Mutating an antibody Fv against a Planococcus NIPSNAP family protein

The starting design is an antibody Fv modelled against a NIPSNAP family protein from a Planococcus species. All structures and outcomes here are computed predictions, not measurements, and real binding may differ.

Starting design: VH: QVQLQQSGPELVRPGASVKMSCKASGYDAPDPVIHWVKQRPGQALEWIGMINILDGKKTLNQKFRGKATLNVDKSSNTAYMQLSSLTSEDSAVYYCARFLISAAYWGQGTTLTVSS VL: DIQMTQSPASLSASVGETVTITCRASENIGTKLTWYQQKQGKSPQLLVYNAAKLAEGVPSRFSGSGSGTQFSLKINSLQPEDFGGYFCQHQSVNHVTFGGGTKLEVK

Target sequence: MIYRRKTYRLNPVYLILFNKHFNRSLLPAQQKYGAHLIGSWMAAEAKDSVEVFAIWQYASMEEYQQIEQQVRNDREHMERVETGINLSAQERKLTTSF

In silico complex, binder last:
Amino acid sequence: MIYRRKTYRLNPVYLILFNKHFNRSLLPAQQKYGAHLIGSWMAAEAKDSVEVFAIWQYASMEEYQQIEQQVRNDREHMERVETGINLSAQERKLTTSF
Amino acid sequence: QVQLQQSGPELVRPGASVKMSCKASGYDAPDPVIHWVKQRPGQALEWIGMINILDGKKTLNQKFRGKATLNVDKSSNTAYMQLSSLTSEDSAVYYCARFLISAAYWGQGTTLTVSS
Amino acid sequence: DIQMTQSPASLSASVGETVTITCRASENIGTKLTWYQQKQGKSPQLLVYNAAKLAEGVPSRFSGSGSGTQFSLKINSLQPEDFGGYFCQHQSVNHVTFGGGTKLEVK
Repeated sequence: MIYRRKTYRLNPVYLILFNKHFNRSLLPAQQKYGAHLIGSWMAAEAKDSVEVFAIWQYASMEEYQQIEQQVRNDREHMERVETGINLSAQERKLTTSF
Repeated sequence: QVQLQQSGPELVRPGASVKMSCKASGYDAPDPVIHWVKQRPGQALEWIGMINILDGKKTLNQKFRGKATLNVDKSSNTAYMQLSSLTSEDSAVYYCARFLISAAYWGQGTTLTVSS
Repeated sequence: DIQMTQSPASLSASVGETVTITCRASENIGTKLTWYQQKQGKSPQLLVYNAAKLAEGVPSRFSGSGSGTQFSLKINSLQPEDFGGYFCQHQSVNHVTFGGGTKLEVK
């Protein structure tokens, strides 16, 4: 068992849009290939910045890598990610740890 | 079709305040964020700030702190900007806008003239 | 705090000429650069998004290029309706920055 933390940093102005994008696009794309979401949380807010993080469970590093490759190859997912919210709502720094 | 309809021109004296509106109409992408932009005659555009019309969350350009105040009325789908302590430097056209990835929607502009 | 430096500020050209306008970002912005046209007394109109993608209805004589910190808008074979203002835009998470603008005038 391994656990991946994925952290998003965004402006609170875009939090509603980000949550919608996560639930409609990011989460289903991961679940389609077998990723298990443990949960998501909001961390302490700084000025014009909020952190949201998700914790994912995988059986192994190999499973994680296979799932990530499958998600990356999924053209429908990639199109949604690329054509979603305005670029100003994009996370500035994505952090992944295990 | 997406439209941003702004309130009419304003002529005001120095030291006064003014409130202008930007009403969003028509179906559009699910982006509820309205931007405000200043343009003085013959000059570049300046970003004032942005506000989410659904929850009123906002970010203001530091340059406009104490000058501009952004508000919304969700029920009428209208964003408001108030400018205070007006001087001749505030004479400009003020736009509201939506900035999507592959599209941009601009209001027609509100002309503000600050004259003694 | 990203700054956009646009050049030239003013440009004179004749119908049929090819012109290039540039924007430089103070840091790497990838392809997150937008070009607008603004006629005198009018609201801006989108020309190019994501550095190089033409907006719907924009004539093919317009093209955008660049990535990272250097970006260009090229207008091939200028038409009378192309004279006016041009500016670039970058939108970051907490700020929107516009280039200083270029006034394209008939020679």

Numbering is sequential along each chain, not by an antibody scheme. The Fv sits across two stretches of the target. At the first, heavy-chain Val33 and Met50 cover target Val13 and Tyr14, while heavy-chain Asp31 and Pro32 lie against target Leu17 on the same helix. Heavy-chain Thr59 hydrogen bonds to target Asn11 and Asp48 nearby. At the second, heavy-chain Ile101 rests on target Glu82 and the loop from Gly84 to Asn86. Light-chain Gln91 links the two stretches by hydrogen bonding to target Tyr14 and Asn86. Each trial mutates the template, meaning the best design so far.

Trial 1 combines heavy-chain p.Pro32Phe and p.Val33Leu with light-chain p.Val93Leu, and scores far below the template. The original heavy-chain pair, in CDR-H1, contacts target Val13, Tyr14 and Leu17. Light-chain Val93, in CDR-L3, touches target Ser88 and hydrogen bonds through its backbone to target Asn11. All three replacements are larger, so crowding is possible, but the variant cannot be placed reliably and its contacts are unknown.

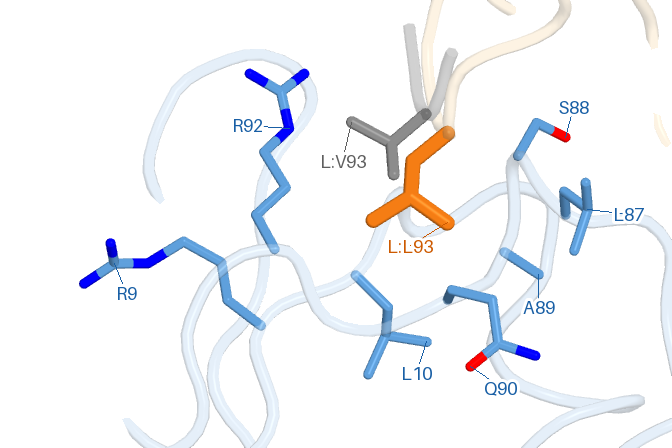
Light-chain p.Val93Leu overlaid on the template pose near target Arg9 and Ser88, with the old side chain gray, the new one orange and target residues blue. Throughout, dashed lines are the polar contacts of just the one model drawn; the description keeps to bonds found in a majority of the models.

Trial 2 makes heavy-chain p.Ile101Ser with light-chain p.Val93Tyr and p.Asn94Lys. It scores far below the template, with no dependable placement. Heavy-chain Ile101, in CDR-H3, supplies the main packing against target Glu82, Gly84, Ile85 and Asn86. A small polar serine probably cannot fill that space, although the light-chain mutations may share responsibility.

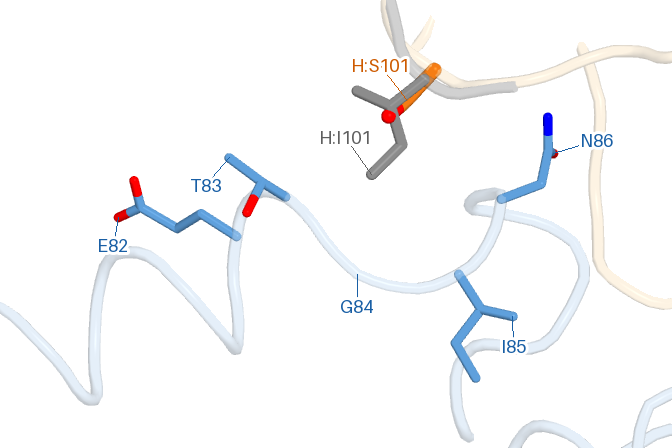
Heavy-chain p.Ile101Ser overlaid on the template pose beside target Glu82 through Asn86.

In trial 3, heavy-chain p.Pro32Asp and p.Val33Ile together score far below the template. The original residues meet a hydrophobic patch formed by target Val13, Tyr14 and Leu17. A charge beside that patch or extra bulk against it could be unfavorable, but the predicted complex is too uncertain to tell.

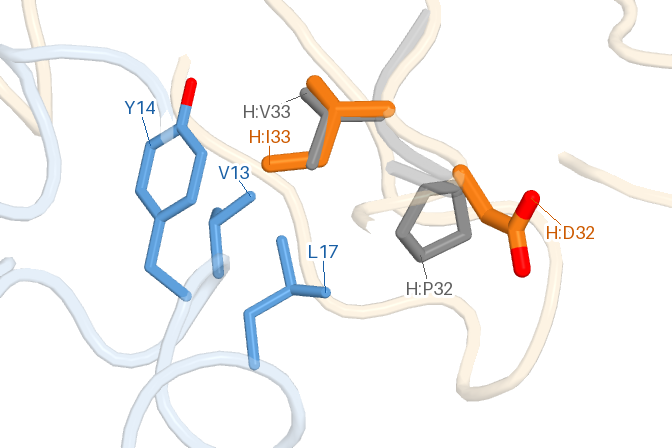
Heavy-chain p.Val33Ile and p.Pro32Asp overlaid near target Val13, Tyr14 and Leu17.

Trial 4 pairs heavy-chain p.Asp31Asn with p.Lys57Met, and the pair scores far below the template. Heavy-chain Asp31 had leaned on target Leu17, and heavy-chain Lys57, in CDR-H2, on target Pro12 and Val13. Both mutations remove a charge while roughly preserving size. The old packing does not explain the loss, and no trustworthy new contacts emerge.

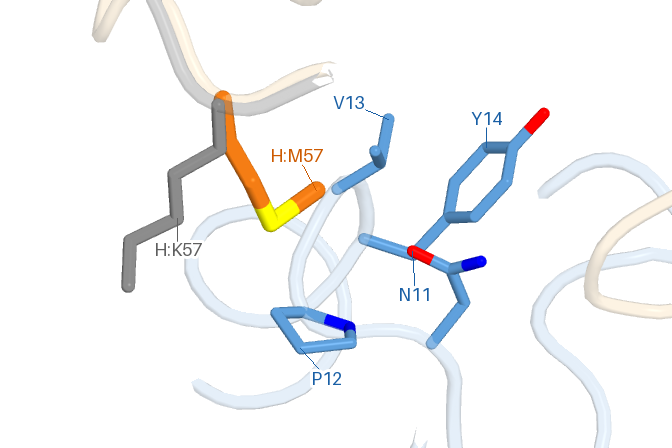
Heavy-chain p.Lys57Met overlaid near target Pro12 and Val13.

Trial 5 introduces heavy-chain p.Val33Met, p.Met50Tyr and p.Phe99Ser. The result scores far below the template and has no settled orientation. In the template, heavy-chain Val33 and Met50 share target Val13 and Tyr14, while heavy-chain Phe99 only grazes target Asn86. Enlarging two side chains over one patch may overfill it, and losing the phenyl ring may leave CDR-H3 less supported.

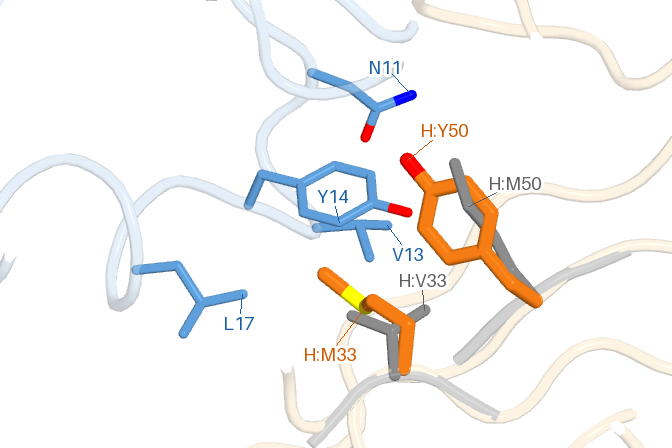
Heavy-chain p.Val33Met and p.Met50Tyr overlaid near target Asn11, Val13 and Tyr14.

With heavy-chain p.Met50Lys and light-chain p.Asn94Arg, trial 6 scores far below the template. The methionine had covered target Asn11, Val13 and Tyr14, and the asparagine had brushed target Asn11 and Asp48. The new geometry is unresolved, but burying a lysine charge against a largely nonpolar surface is a plausible cost.

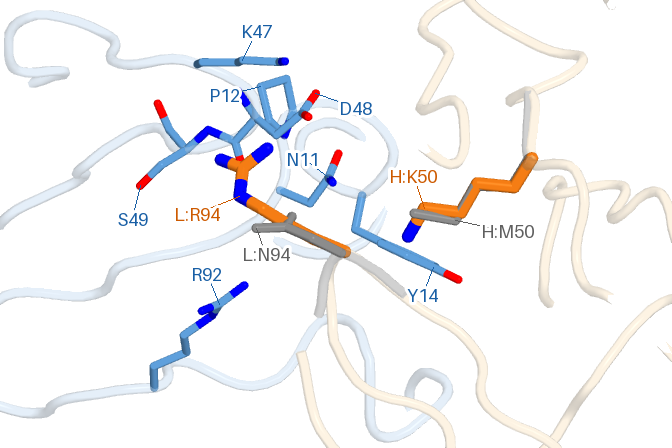
Heavy-chain p.Met50Lys and light-chain p.Asn94Arg overlaid near target Asn11, Tyr14 and Asp48.

Trial 7 changes CDR-L3 through light-chain p.Ser92Asn and p.Asn94Ile, scoring far below the template. The old side chains make only glancing contact, the serine with target Ser88 and the asparagine with target Asn11 and Asp48. Such faint contacts do not account for the drop, and the variant has no reliable pose to inspect.

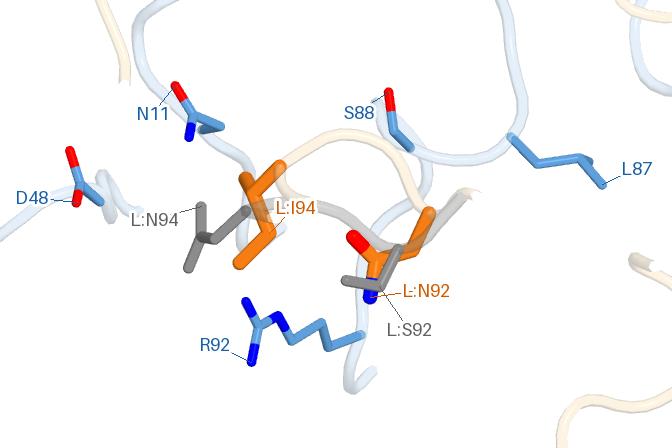
Light-chain p.Asn94Ile and p.Ser92Asn overlaid near target Asn11, Asp48 and Ser88.

Trial 8 carries heavy-chain p.Asp31Met and p.Met50Val. It scores below the template, and its position on the target is uncertain. A short, branched valine may not reach target Asn11, Val13 and Tyr14 as methionine does, though this cannot be separated from replacing the aspartate beside target Leu17.

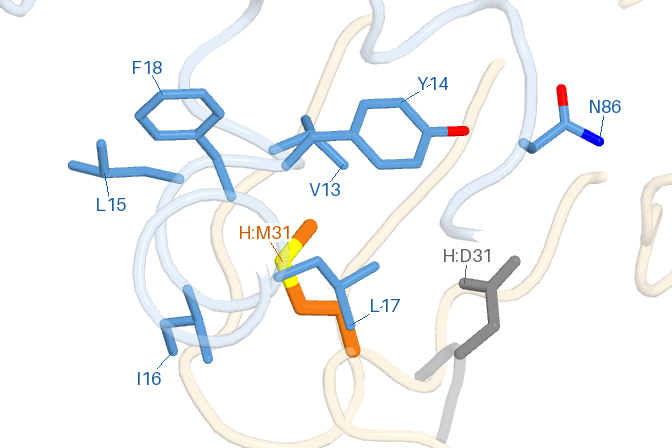
Heavy-chain p.Asp31Met overlaid near target Val13 through Phe18.

Trial 9 joins heavy-chain p.Asn52Leu and p.Ser102Arg to light-chain p.Gln91Glu, and scores far above the template. Heavy-chain position 52 gives up a hydrogen bond to the backbone of target Val13 for leucine packing against target Leu17, a good nonpolar match. Heavy-chain Ser102 had no lasting contact, whereas the long, positive arginine forms salt bridges with target Glu79 and Glu82. It also hydrogen bonds to the backbone of target Glu82 and lies against that residue and Thr83. Light-chain Glu91 keeps the hydrogen bond to target Tyr14, exchanges target Asn86 for Gln90 as a partner, and touches target Ala89.

Elsewhere, heavy-chain Asp31 gains a salt bridge with target Lys20, and light-chain Lys32 meets target Ser88 and hydrogen bonds to its backbone. Heavy-chain Pro32 and Asp55 lose their packing against target Leu17 and Ile16 respectively, and heavy-chain Thr59 loses its bond to target Asp48. Better charge pairing and hydrophobic fit may underlie the gain, but no single mutation can be credited. All three enter the template.

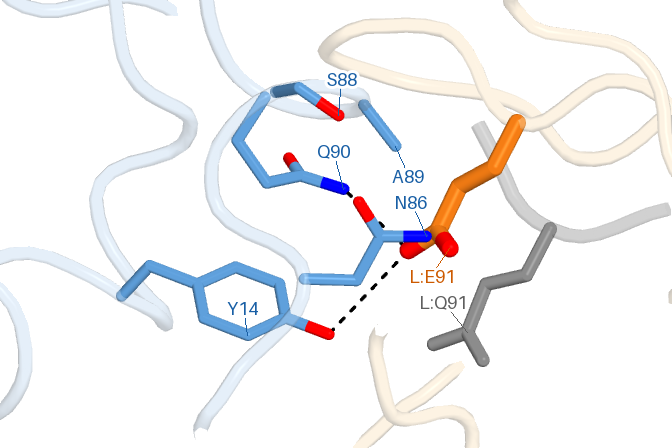
Light-chain p.Gln91Glu with target Tyr14, Asn86, Ala89 and Gln90.

Trial 10 applies heavy-chain p.Asp31Asn with light-chain p.Ser92Val and p.Asn94His. This scores far below the updated template and yields no credible placement. Neutral asparagine cannot keep the salt bridge to target Lys20, though the same mutation was part of a loss in trial 4, before that bridge appeared. The light-chain mutations may also disturb the serine's slight contact with target Ala89 and Gln90, or the asparagine's packing against target Asp48.

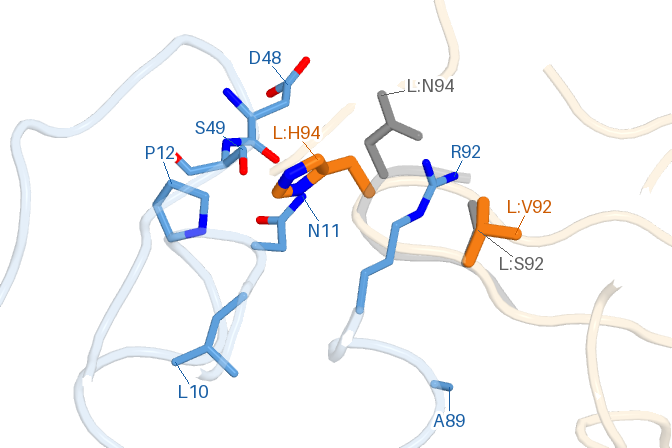
Light-chain p.Asn94His and p.Ser92Val overlaid near target Asn11, Asp48 and Ala89.

Heavy-chain p.Lys57Met, p.Thr59Val and p.Phe99Ser make up trial 11, which scores far below the template. Valine resembles threonine in shape but has no hydroxyl, so the hydrogen bond to target Asn11 is probably lost. The pose is too doubtful to confirm this. The other two mutations, beside target Pro12, Val13 and Asn86, have each appeared in a lower-scoring variant already.

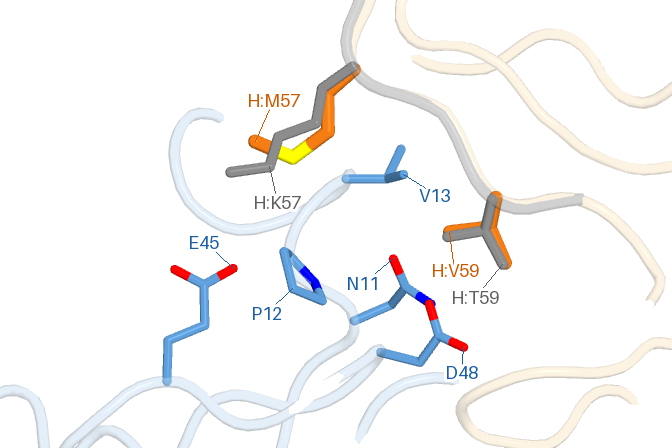
Heavy-chain p.Lys57Met and p.Thr59Val overlaid near target Asn11, Pro12 and Val13.

Trial 12 tests heavy-chain p.Asp31Ser and p.Leu54Gly with light-chain p.Val93Ile. The variant scores far below the template, leaving its contacts undetermined. The heavy-chain mutations remove the charge paired with target Lys20 and the side chain resting on target Ile16. The light-chain mutation adds bulk where valine meets target Asn11 and Gln90. Any of these could contribute.

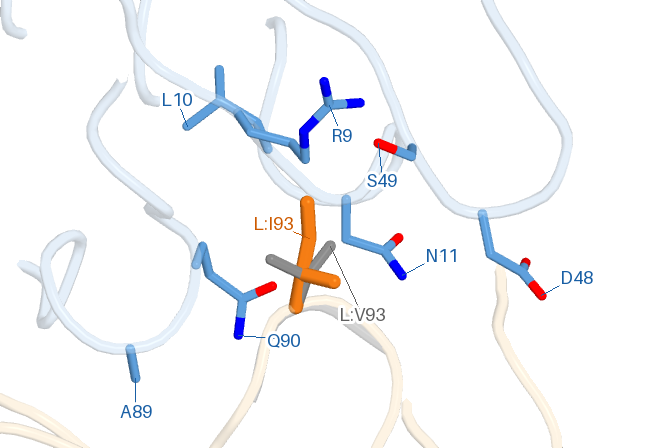
Light-chain p.Val93Ile overlaid near target Arg9, Asn11 and Gln90.

In trial 13, heavy-chain p.Leu52Val and p.Leu100Arg plus light-chain p.Asn94Tyr score far below the template. The two leucines had made hydrophobic contacts with target Leu17 and Ile85, which a shorter valine and a charged arginine may serve poorly. Tyrosine also puts a large ring where asparagine met target Asp48. No clear pose is available to test these ideas.

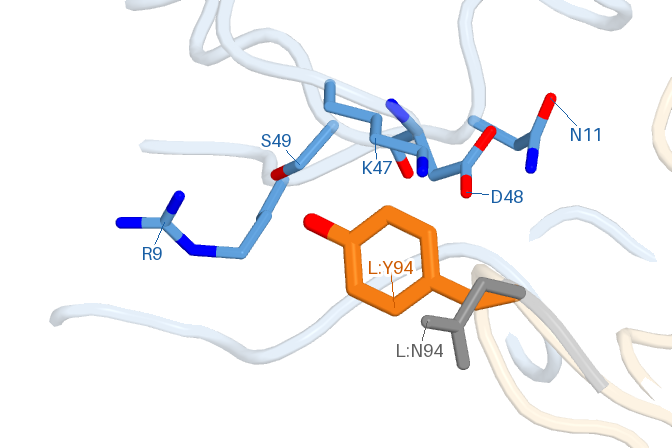
Light-chain p.Asn94Tyr overlaid near target Asn11, Lys47 and Asp48.

Trial 14 brings together heavy-chain p.Pro30Thr and p.Lys57Val and light-chain p.Asn94Thr. It scores far below the template and does not dock convincingly. Valine lacks the long aliphatic stem that lysine can lay over target Pro12 and Val13, yet variants with the longer methionine also fell, so reach alone is an incomplete explanation. The proline had no stable target contact but may shape CDR-H1, and the asparagine had sat against target Asp48.

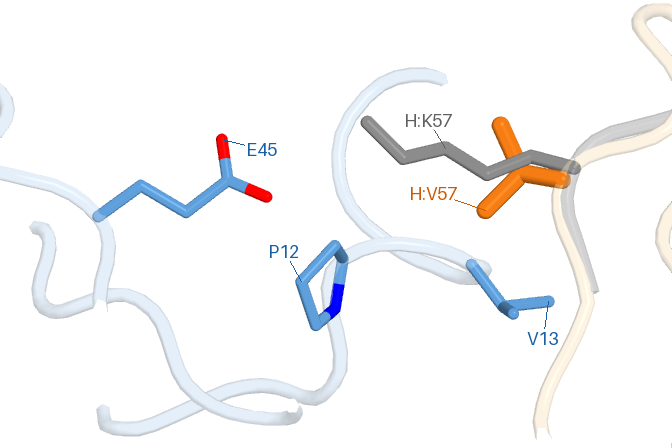
Heavy-chain p.Lys57Val overlaid near target Pro12, Val13 and Glu45.

Trial 15 makes heavy-chain p.Pro32Ser and p.Asp55Asn, and the pair scores above the template. Heavy-chain position 32 has no persistent target contact before or after, and position 55 just skims target Ile16 in both forms. The contacts therefore do not explain the gain. A more flexible CDR-H1, or less charge near a hydrophobic residue, might help. Both mutations are carried forward.

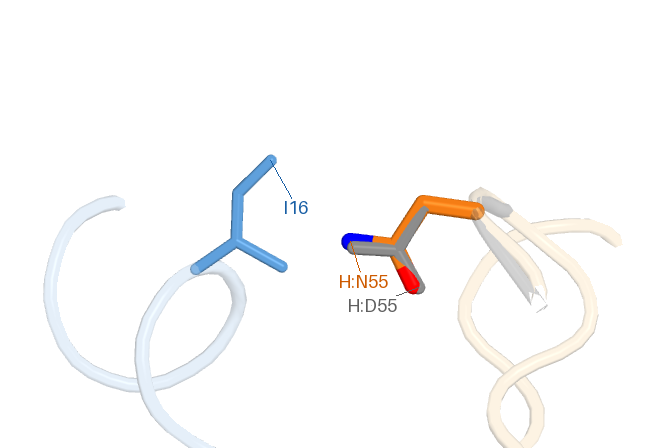
Heavy-chain p.Asp55Asn beside target Ile16.

Trial 16 combines heavy-chain p.Phe99Trp and p.Arg102Ser with light-chain p.Asn94Ser. It scores about level with the template, which is retained. Heavy-chain Trp99 grazes target Asn86 just as phenylalanine does. Heavy-chain Ser102 loses the salt bridges to target Glu79 and Glu82 and the backbone hydrogen bond, keeping only a faint touch on Glu82. Light-chain Ser94 settles against target Asp48, which asparagine only brushes in this template. Either the arginine matters less than its contacts suggest, or the other mutations offset its loss.

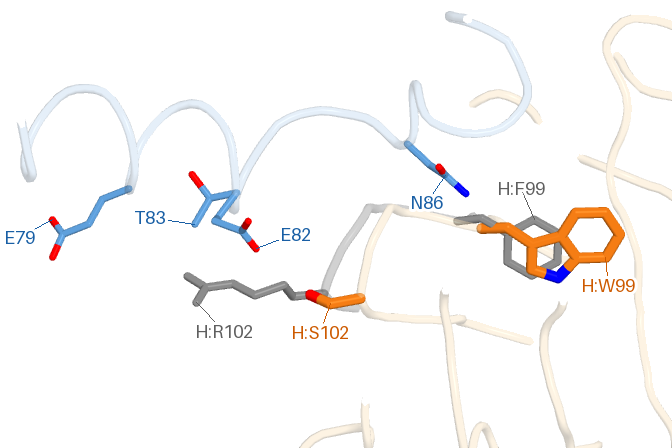
Heavy-chain p.Arg102Ser and p.Phe99Trp with target Glu79, Glu82, Thr83 and Asn86.

The best design overall comes from trial 15. It carries heavy-chain p.Pro32Ser, p.Asn52Leu, p.Asp55Asn and p.Ser102Arg with light-chain p.Gln91Glu. It scores far above the starting design, and its interface is predicted with moderate confidence.

Final design: VH: QVQLQQSGPELVRPGASVKMSCKASGYDAPDSVIHWVKQRPGQALEWIGMILILNGKKTLNQKFRGKATLNVDKSSNTAYMQLSSLTSEDSAVYYCARFLIRAAYWGQGTTLTVSS VL: DIQMTQSPASLSASVGETVTITCRASENIGTKLTWYQQKQGKSPQLLVYNAAKLAEGVPSRFSGSGSGTQFSLKINSLQPEDFGGYFCQHESVNHVTFGGGTKLEVK

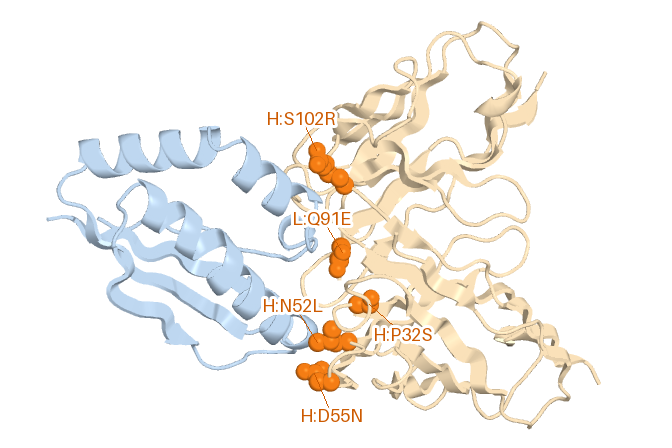
The whole final complex, with the target pale blue, the binder pale orange and side chains that differ from the start as orange spheres.

For this target, the predictions favor medium-sized nonpolar side chains over the helix bearing Val13, Tyr14, Ile16 and Leu17. Heavy-chain Val33, Met50, Leu52 and Leu54 supply them, with heavy-chain Lys57 lying over target Pro12 and Val13. Heavy-chain Leu100 and Ile101 give similar cover to the target loop around Ile85.

Polar partners complete the modelled interface. Heavy-chain His35 and light-chain Glu91 hydrogen bond to target Tyr14, while heavy-chain Thr59 and the backbone of light-chain Val93 hold target Asn11. An acid at heavy-chain position 31 complements target Lys20. Arginine at heavy-chain position 102 complements target Glu79 and Glu82, though it may be dispensable.

The predictions disfavor combinations that enlarge heavy-chain Val33 or light-chain Val93, shorten or charge the hydrophobic contact residues, or replace heavy-chain Asp31, Met50 or Lys57. Because every trial changes several residues, these preferences are firmer for the combinations than for any single position.